# Replacements in a nanobody designed against a DUF4136 domain-containing protein

The target was a DUF4136 domain-containing protein from Opitutaceae.

Target sequence: MRLLLLIVSLASLTACSSTDIRRDPATDLNQFKRFYVETRINDNHATDAVIAAELRSLGFEATHGHLTMIPDDIDVLITYDARWTWDFRSYLINLEITAQHPRTLKLIATGNAHHPGITKKEPAKMVRAIFKKFFKQT

Starting nanobody, numbered sequentially along the chain: QVQLVESGGGLVQPRGSLRLSCAASGFTFYYGRISWYRQAPGKEREMVSTINIQTGYTNYSDSVKGRFTISRDNAKNTVYLHMNSLKPEDTAVYYCNAGPFSDGPWGQGTQVTVSS

Computed backbone of the complex, before any changes:
Amino acid sequence: MRLLLLIVSLASLTACSSTDIRRDPATDLNQFKRFYVETRINDNHATDAVIAAELRSLGFEATHGHLTMIPDDIDVLITYDARWTWDFRSYLINLEITAQHPRTLKLIATGNAHHPGITKKEPAKMVRAIFKKFFKQT
Amino acid sequence: QVQLVESGGGLVQPRGSLRLSCAASGFTFYYGRISWYRQAPGKEREMVSTINIQTGYTNYSDSVKGRFTISRDNAKNTVYLHMNSLKPEDTAVYYCNAGPFSDGPWGQGTQVTVSS
Repeated sequence: MRLLLLIVSLASLTACSSTDIRRDPATDLNQFKRFYVETRINDNHATDAVIAAELRSLGFEATHGHLTMIPDDIDVLITYDARWTWDFRSYLINLEITAQHPRTLKLIATGNAHHPGITKKEPAKMVRAIFKKFFKQT
Repeated sequence: QVQLVESGGGLVQPRGSLRLSCAASGFTFYYGRISWYRQAPGKEREMVSTINIQTGYTNYSDSVKGRFTISRDNAKNTVYLHMNSLKPEDTAVYYCNAGPFSDGPWGQGTQVTVSS
């Protein structure tokens, strides 16, 4: 009986969600108006569209597309890396979002949301977890 | 210390009007957003309206669209909620929040009561 309780305790330590960010402290992302999200060629889940929609919900102008179509007048370039896994359907388990100046590519912020596959989370919620930290009022 | 203070609540008759104020102290709104939320007894807090200070973008929940208007006064560091055509179901404590996706400081709230 005591050994079974220890095994159950150890199994519960293996699944955690997390969100981590790094920000340039000299730059408040809230000061910008126009964002462009790079479409990732190998992403068949339209994650760029989800990211752009969440930026629009915060009241920014946001479009998405290939880097060759980037408008001249954007303030911030958004890139991302999305890792999906499969368990009867696809789930997003890791999302990294990076904000850069579009001309110099200088880093403004990077964030990573990790959600292991024990529970399923909507992609929009992982984007919001990162953006709560990106756009925190200072 | 950053604080938000709501004011302007009260008792009003149906189809009446009221203006709520959300005044900031400890910082000045240059960027970011201010949102109004409300919570009726026994219900969850719900979004009413938001304004992005930088872009001027405004958004409203379907339940208040066409009746409520959010606006700002940069000189007074204050955001307003102009409420018209009030209904008994608008009765709630109204809160302002400063942050993305309600993730930021809250005010203490102001009570709005629409008599039936």

All structures and binding changes below were predicted by a computational model, and none was measured.

## Trial 1: A98K

A98K, in the binder's CDR3, appeared to impair predicted binding severely. A98 had only grazed target Q137, and with lysine there the binder could not be placed on the target reliably. A long, charged side chain may not have fitted where a methyl group had sat, though without a dependable structure this was only an inference. The starting design remained the incumbent.

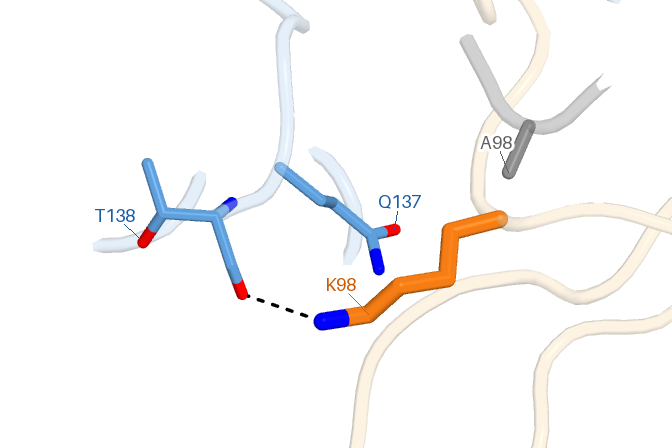
A98K near target Q137 and T138, with the old side chain in gray, the new one in orange and the target's residues in blue. These views use one predicted model apiece and draw its polar contacts as dashes; the discussion ignores those that don't recur across predictions.

## Trial 2: Y31A

When Y31A was introduced into CDR1, the computed verdict for binding was a large impairment. Binder Y31 had rested against target N30 and Q31, whereas alanine merely brushed Q137. Binder Q54 also lost its hydrogen bond to the target's Q31 backbone and its packing against K33. New contacts of binder F101 with target E54 and F131 did not compensate. The tyrosine's bulk probably both covered its own patch and helped keep CDR2 seated. Y31 was retained.

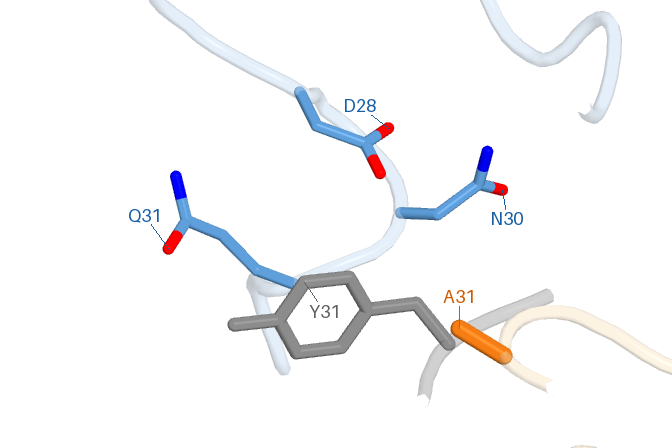
Y31A, shown with target D28, N30 and Q31.

## Trial 3: Y31F

The predicted consequence of Y31F was greatly weakened binding. Although only a hydroxyl was removed, the pose shifted, and the ring left target N30 and Q31 for L58, F135 and K136. Binder N52 traded its hydrogen bond to the target's L58 backbone for one to the N30 backbone, and binder Q54 lost its bond to the backbone of target Q31. The hydroxyl may have suited the ring to its polar neighbours, while plain phenylalanine favored a more hydrophobic surface. The incumbent was unchanged.

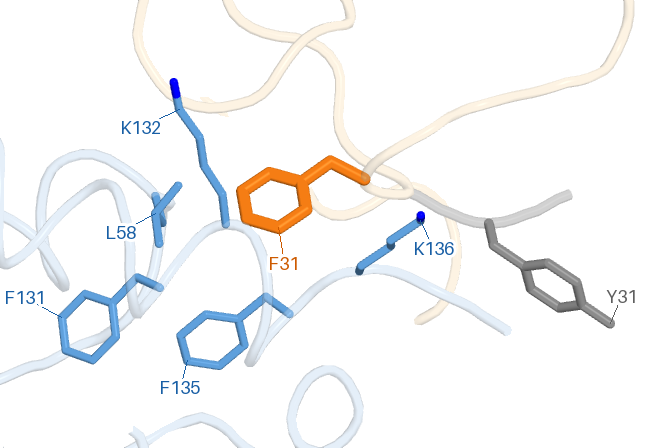
Y31F with target L58, F131, K132, F135 and K136, the old binder laid onto the new pose.

## Trial 4: G32E

The G32E form of the binder was predicted to grip the target far less tightly. G32, in CDR1, had lain just within reach of target N30 and Q137, and the glutamate variant gave no trustworthy model of the complex. Glycine takes up almost no room, so the added length, the negative charge or both could have been responsible. The replacement was dropped.

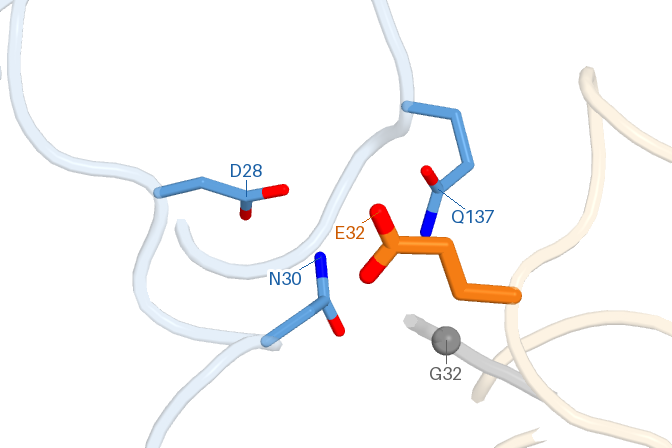
G32E, shown with target D28, N30 and Q137.

## Trial 5: Q54Y

The modelled outcome of Q54Y, in CDR2, was a large loss of binding. Binder Q54 had hydrogen-bonded to the target's Q31 backbone and lain against Q31 and K33. In a shifted pose, the tyrosine instead met target N30 and Q137, forming a hydrogen bond with the latter. Binder Y31 moved from target N30 and Q31 to K132 and F135, and binder N52 lost its bond to the target's L58 backbone. The new arrangement seemed a poor exchange for the old, and the starting design stayed the incumbent.

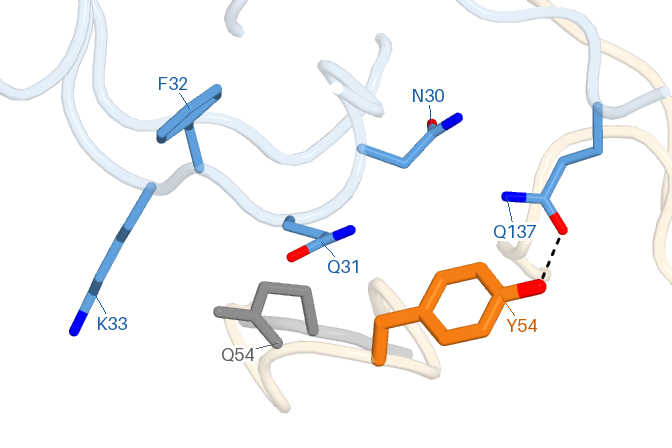
Q54Y, shown with target N30, Q31, F32, K33 and Q137.

## Trial 6: G32S

G32S appeared to improve binding in the model. Where the CDR1 glycine had hardly reached target N30 and Q137, serine packed against Q137. Binder Q54 gained a hydrogen bond to the target's N30 backbone, while binder N52 and T55 stopped packing against target G59 and K33, respectively. A small, neutral side chain plausibly filled a gap that could not accept glutamate. The G32S design became the incumbent.

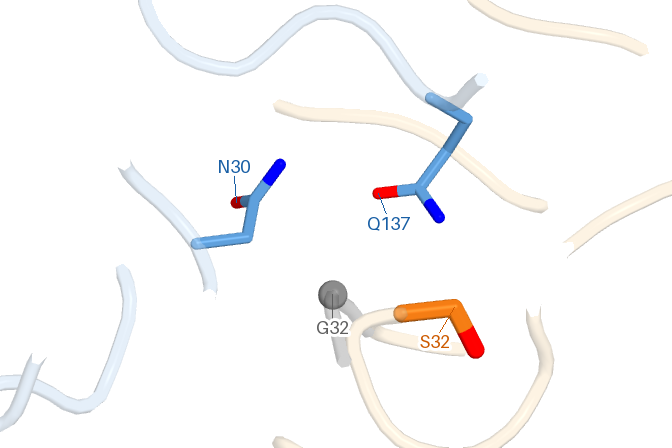
G32S, shown with target N30 and Q137.

## Trial 7: S32D

With S32D introduced into the new incumbent, the predicted verdict was severe impairment. Binder S32 had leaned on target Q137, but the aspartate variant had no reliable placement. Both acidic residues had now fared badly here, so a chain shorter than glutamate's was no remedy. Negative charge may have been unwelcome, or even aspartate may have been too large. S32 was kept.

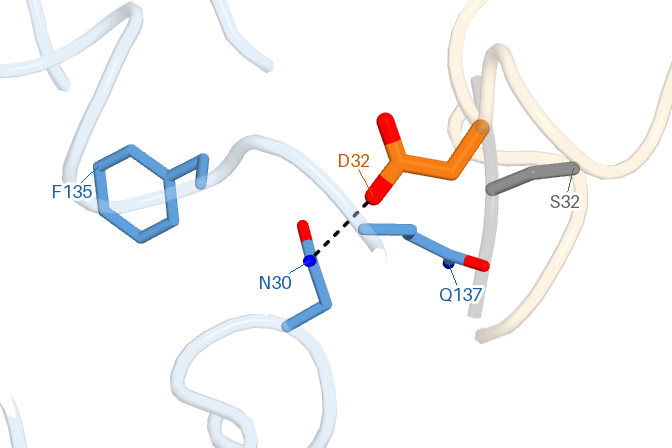
S32D, shown with target N30, F135 and Q137.

## Trial 8: R33T

The computed consequence of R33T, in CDR1, was much weaker binding. Binder R33 had hydrogen-bonded to target N30 and to the L58 backbone, and had also lain along L58. Threonine preserved only the backbone bond. Arginine's long aliphatic stem and hydrogen-donating tip probably let it link these separate parts of the target, a span that the short, branched threonine could not cover. The incumbent stood.

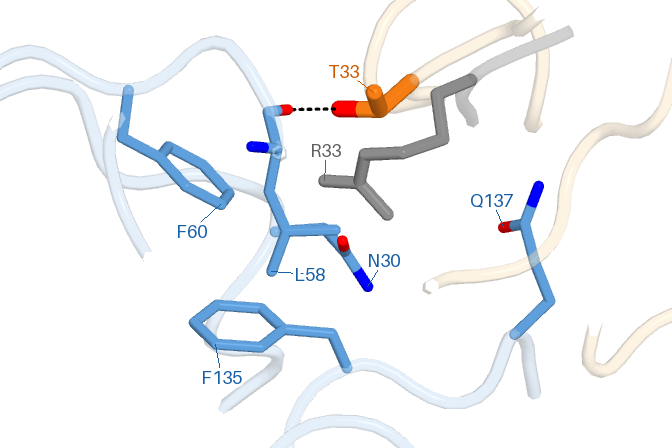
R33T, shown with target N30, L58, F60, F135 and Q137.

## Trial 9: N52F

The N52F form was expected to hold the target far less tightly. Binder N52, in CDR2, had made a hydrogen bond to the target's L58 backbone, something a phenyl ring cannot do. The pose changed, with the ring settling against target F32, K33 and F60. Binder Y31 came off target Q31, and binder R33 no longer packed against target L58. Although framework residues M47 and T50 reached target G59, the new packing apparently did not repay what was displaced. N52 was retained.

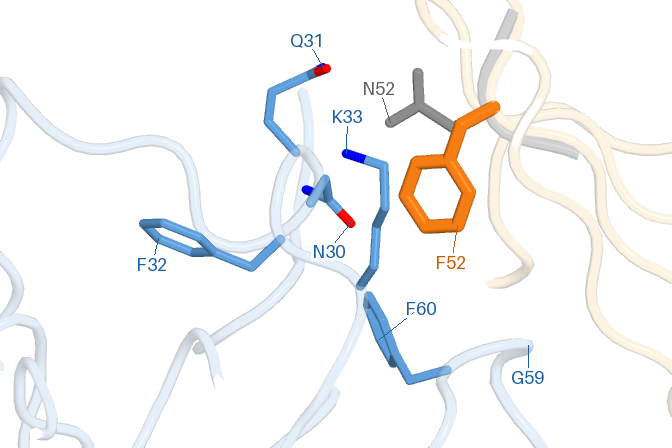
N52F with target N30, Q31, F32, K33, G59 and F60, the old binder laid onto the new pose.

## Trial 10: F27M

The outcome of F27M, in CDR1, was a large predicted loss of binding. Binder F27 had only skimmed target Q137 and T138, and methionine made no lasting contact. Binder S32 gained interactions with target N30 and Q137, but binder Y31 and Q54 both lost their packing against target Q31. The direct contacts of F27 were too slight to explain the result. Its ring may instead have supported the shape of CDR1, as aromatic residues here often do in nanobodies. The G32S design remained the incumbent.

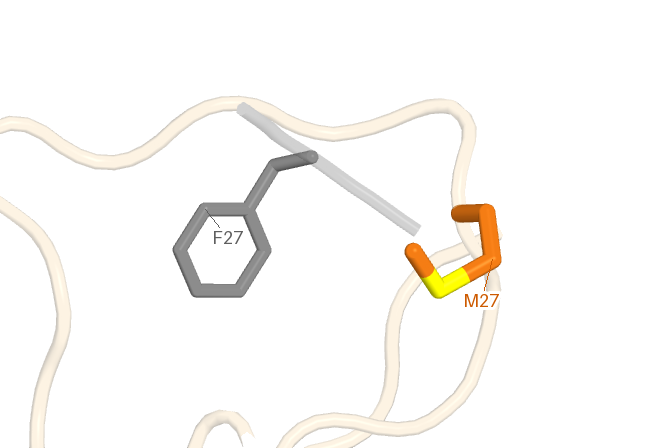
F27M, with the old binder laid onto the new pose and no target residue close enough to be drawn.

## Trial 11: Y31R

Y31R appeared to impair predicted binding, though the setback was less severe than those from alanine and phenylalanine. Arginine kept the tyrosine's packing against target N30 and Q31 and added a salt bridge to D28. Binder Q54, however, lost both its hydrogen bond to the target's N30 backbone and its contact with Q31. A large side chain with a polar end seemed to suit this site, but the salt bridge may not have offset the disturbance to CDR2. Tyrosine stayed.

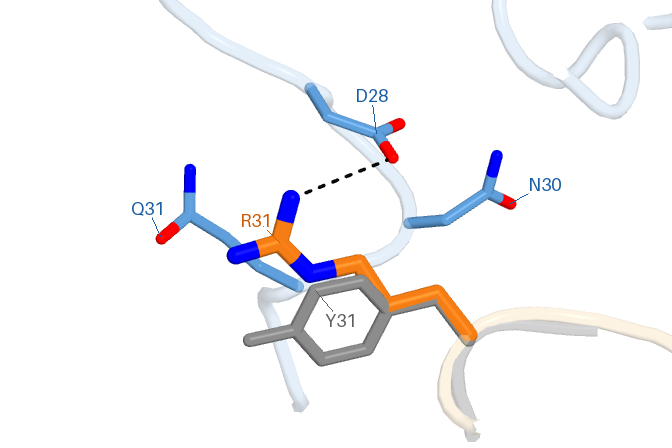
Y31R, shown with target D28, N30 and Q31.

## Trial 12: Q54F

When Q54F was introduced, the modelled verdict for binding was improvement. Phenylalanine gave up the glutamine's hydrogen bond to the target's N30 backbone but stayed against Q31 and K33. Its flat ring probably covered the aliphatic parts of those side chains well enough to outweigh the lost bond. The contrast with Q54Y might have reflected tyrosine's hydroxyl, but that trial preceded G32S, so the comparison was not clean. The design carrying G32S and Q54F became the incumbent.

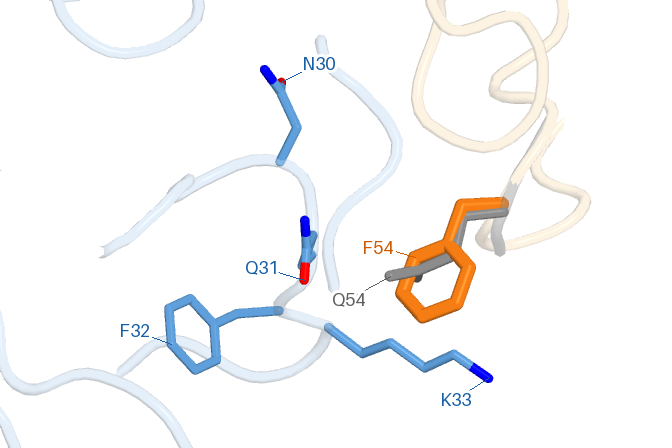
Q54F, shown with target N30, Q31, F32 and K33.

## Trial 13: F27R

The predicted consequence of F27R was sharply weakened binding. The phenylalanine's faint contact with target Q137 and T138 gave way to no consistent contact from arginine. Binder Y31 left target N30 and Q31, and binder F54 left target K33, although binder S32 and N52 found new hydrogen bonds. As with methionine, the effects spread to other residues, again suggesting that F27 helped position the loop. The replacement was not kept.

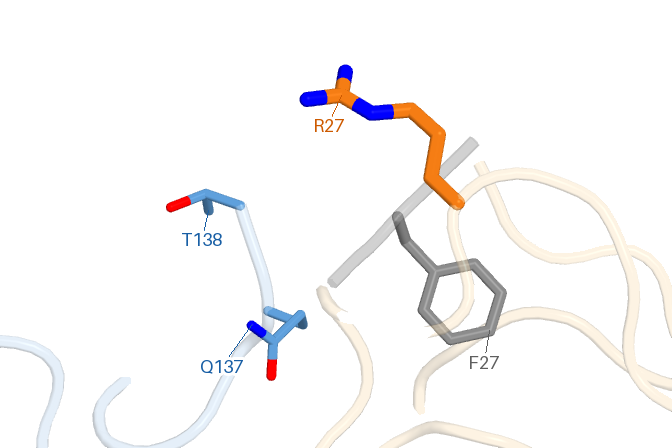
F27R, shown with target Q137 and T138.

## Trial 14: Y57R

The Y57R form was computed to grip the target much less tightly. Binder Y57, in CDR2, had lain over target G59, and with arginine no convincing pose emerged. Glycine leaves the backbone open to a flat ring, and a flexible, charged chain was probably a poor substitute. The incumbent was unchanged.

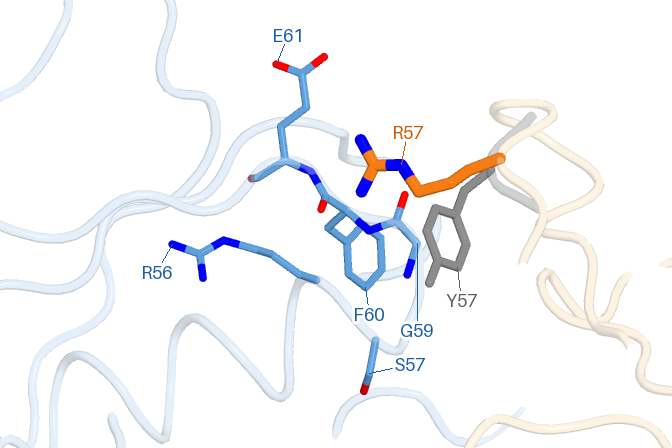
Y57R with target R56, S57, G59, F60 and E61, the variant laid onto the earlier design's pose.

## Trial 15: F101Q

The predicted outcome of F101Q, in CDR3, was a large loss of binding. Binder F101 had nestled among target L58, R128 and K132, whereas the glutamine variant could not be positioned with confidence. The leucine and the stems of the basic residues likely formed a hydrophobic patch better served by a ring than by a polar amide. F101 was retained.

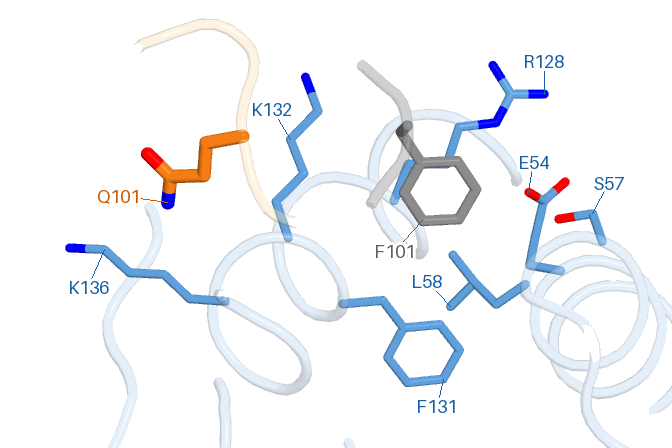
F101Q with target E54, S57, L58, R128, F131, K132 and K136, the variant laid onto the earlier design's pose.

## The final design and the target's preferences

The best design overall carried G32S and Q54F. It was predicted to bind far better than the starting nanobody, and its interface was modelled with confidence.

Final sequence: QVQLVESGGGLVQPRGSLRLSCAASGFTFYYSRISWYRQAPGKEREMVSTINIFTGYTNYSDSVKGRFTISRDNAKNTVYLHMNSLKPEDTAVYYCNAGPFSDGPWGQGTQVTVSS

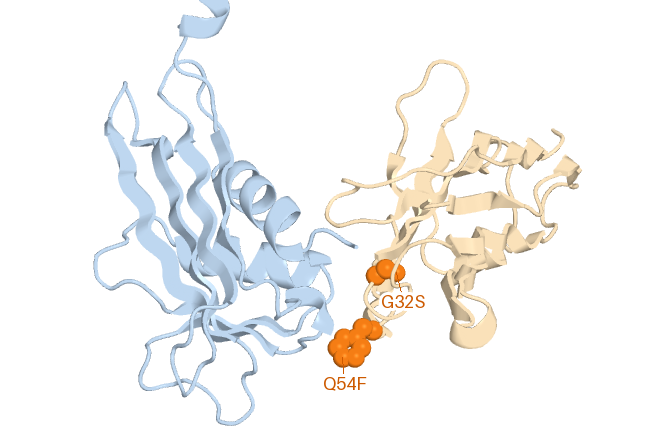
The whole final complex, with the target in pale blue, the binder in pale orange and the side chains from G32S and Q54F as orange spheres.

The predictions favored aromatic rings at several binder positions: Y31 against target N30 and Q31, F54 against Q31 and K33, Y57 over G59, and F101 among L58, R128 and K132. They also favored hydrogen-bond donors of suitable reach, with the binder's long R33 and compact N52 both engaging the target's L58 backbone and R33 extending to target N30. Binder position 32 did best with a small, neutral serine, and F27 and A98 were preferred despite scarcely meeting the target.

Other binder residues took part in the final interface but were never varied. T28 made a backbone hydrogen bond with target T138, T55 bonded to the target's G59 backbone, P100 lay against target K132, F135 and K136, and D103 against K132.

The predictions disfavored acids at binder position 32, lysine at 98, a short threonine at 33, a bulky ring at 52, and loss of the ring at 27, 31, 57 or 101. They did not treat tyrosine and phenylalanine as interchangeable, preferring the hydroxyl at 31 and, less certainly, its absence at 54. Overall, they favored refining the packing within the existing pose over gaining new contacts that shifted it.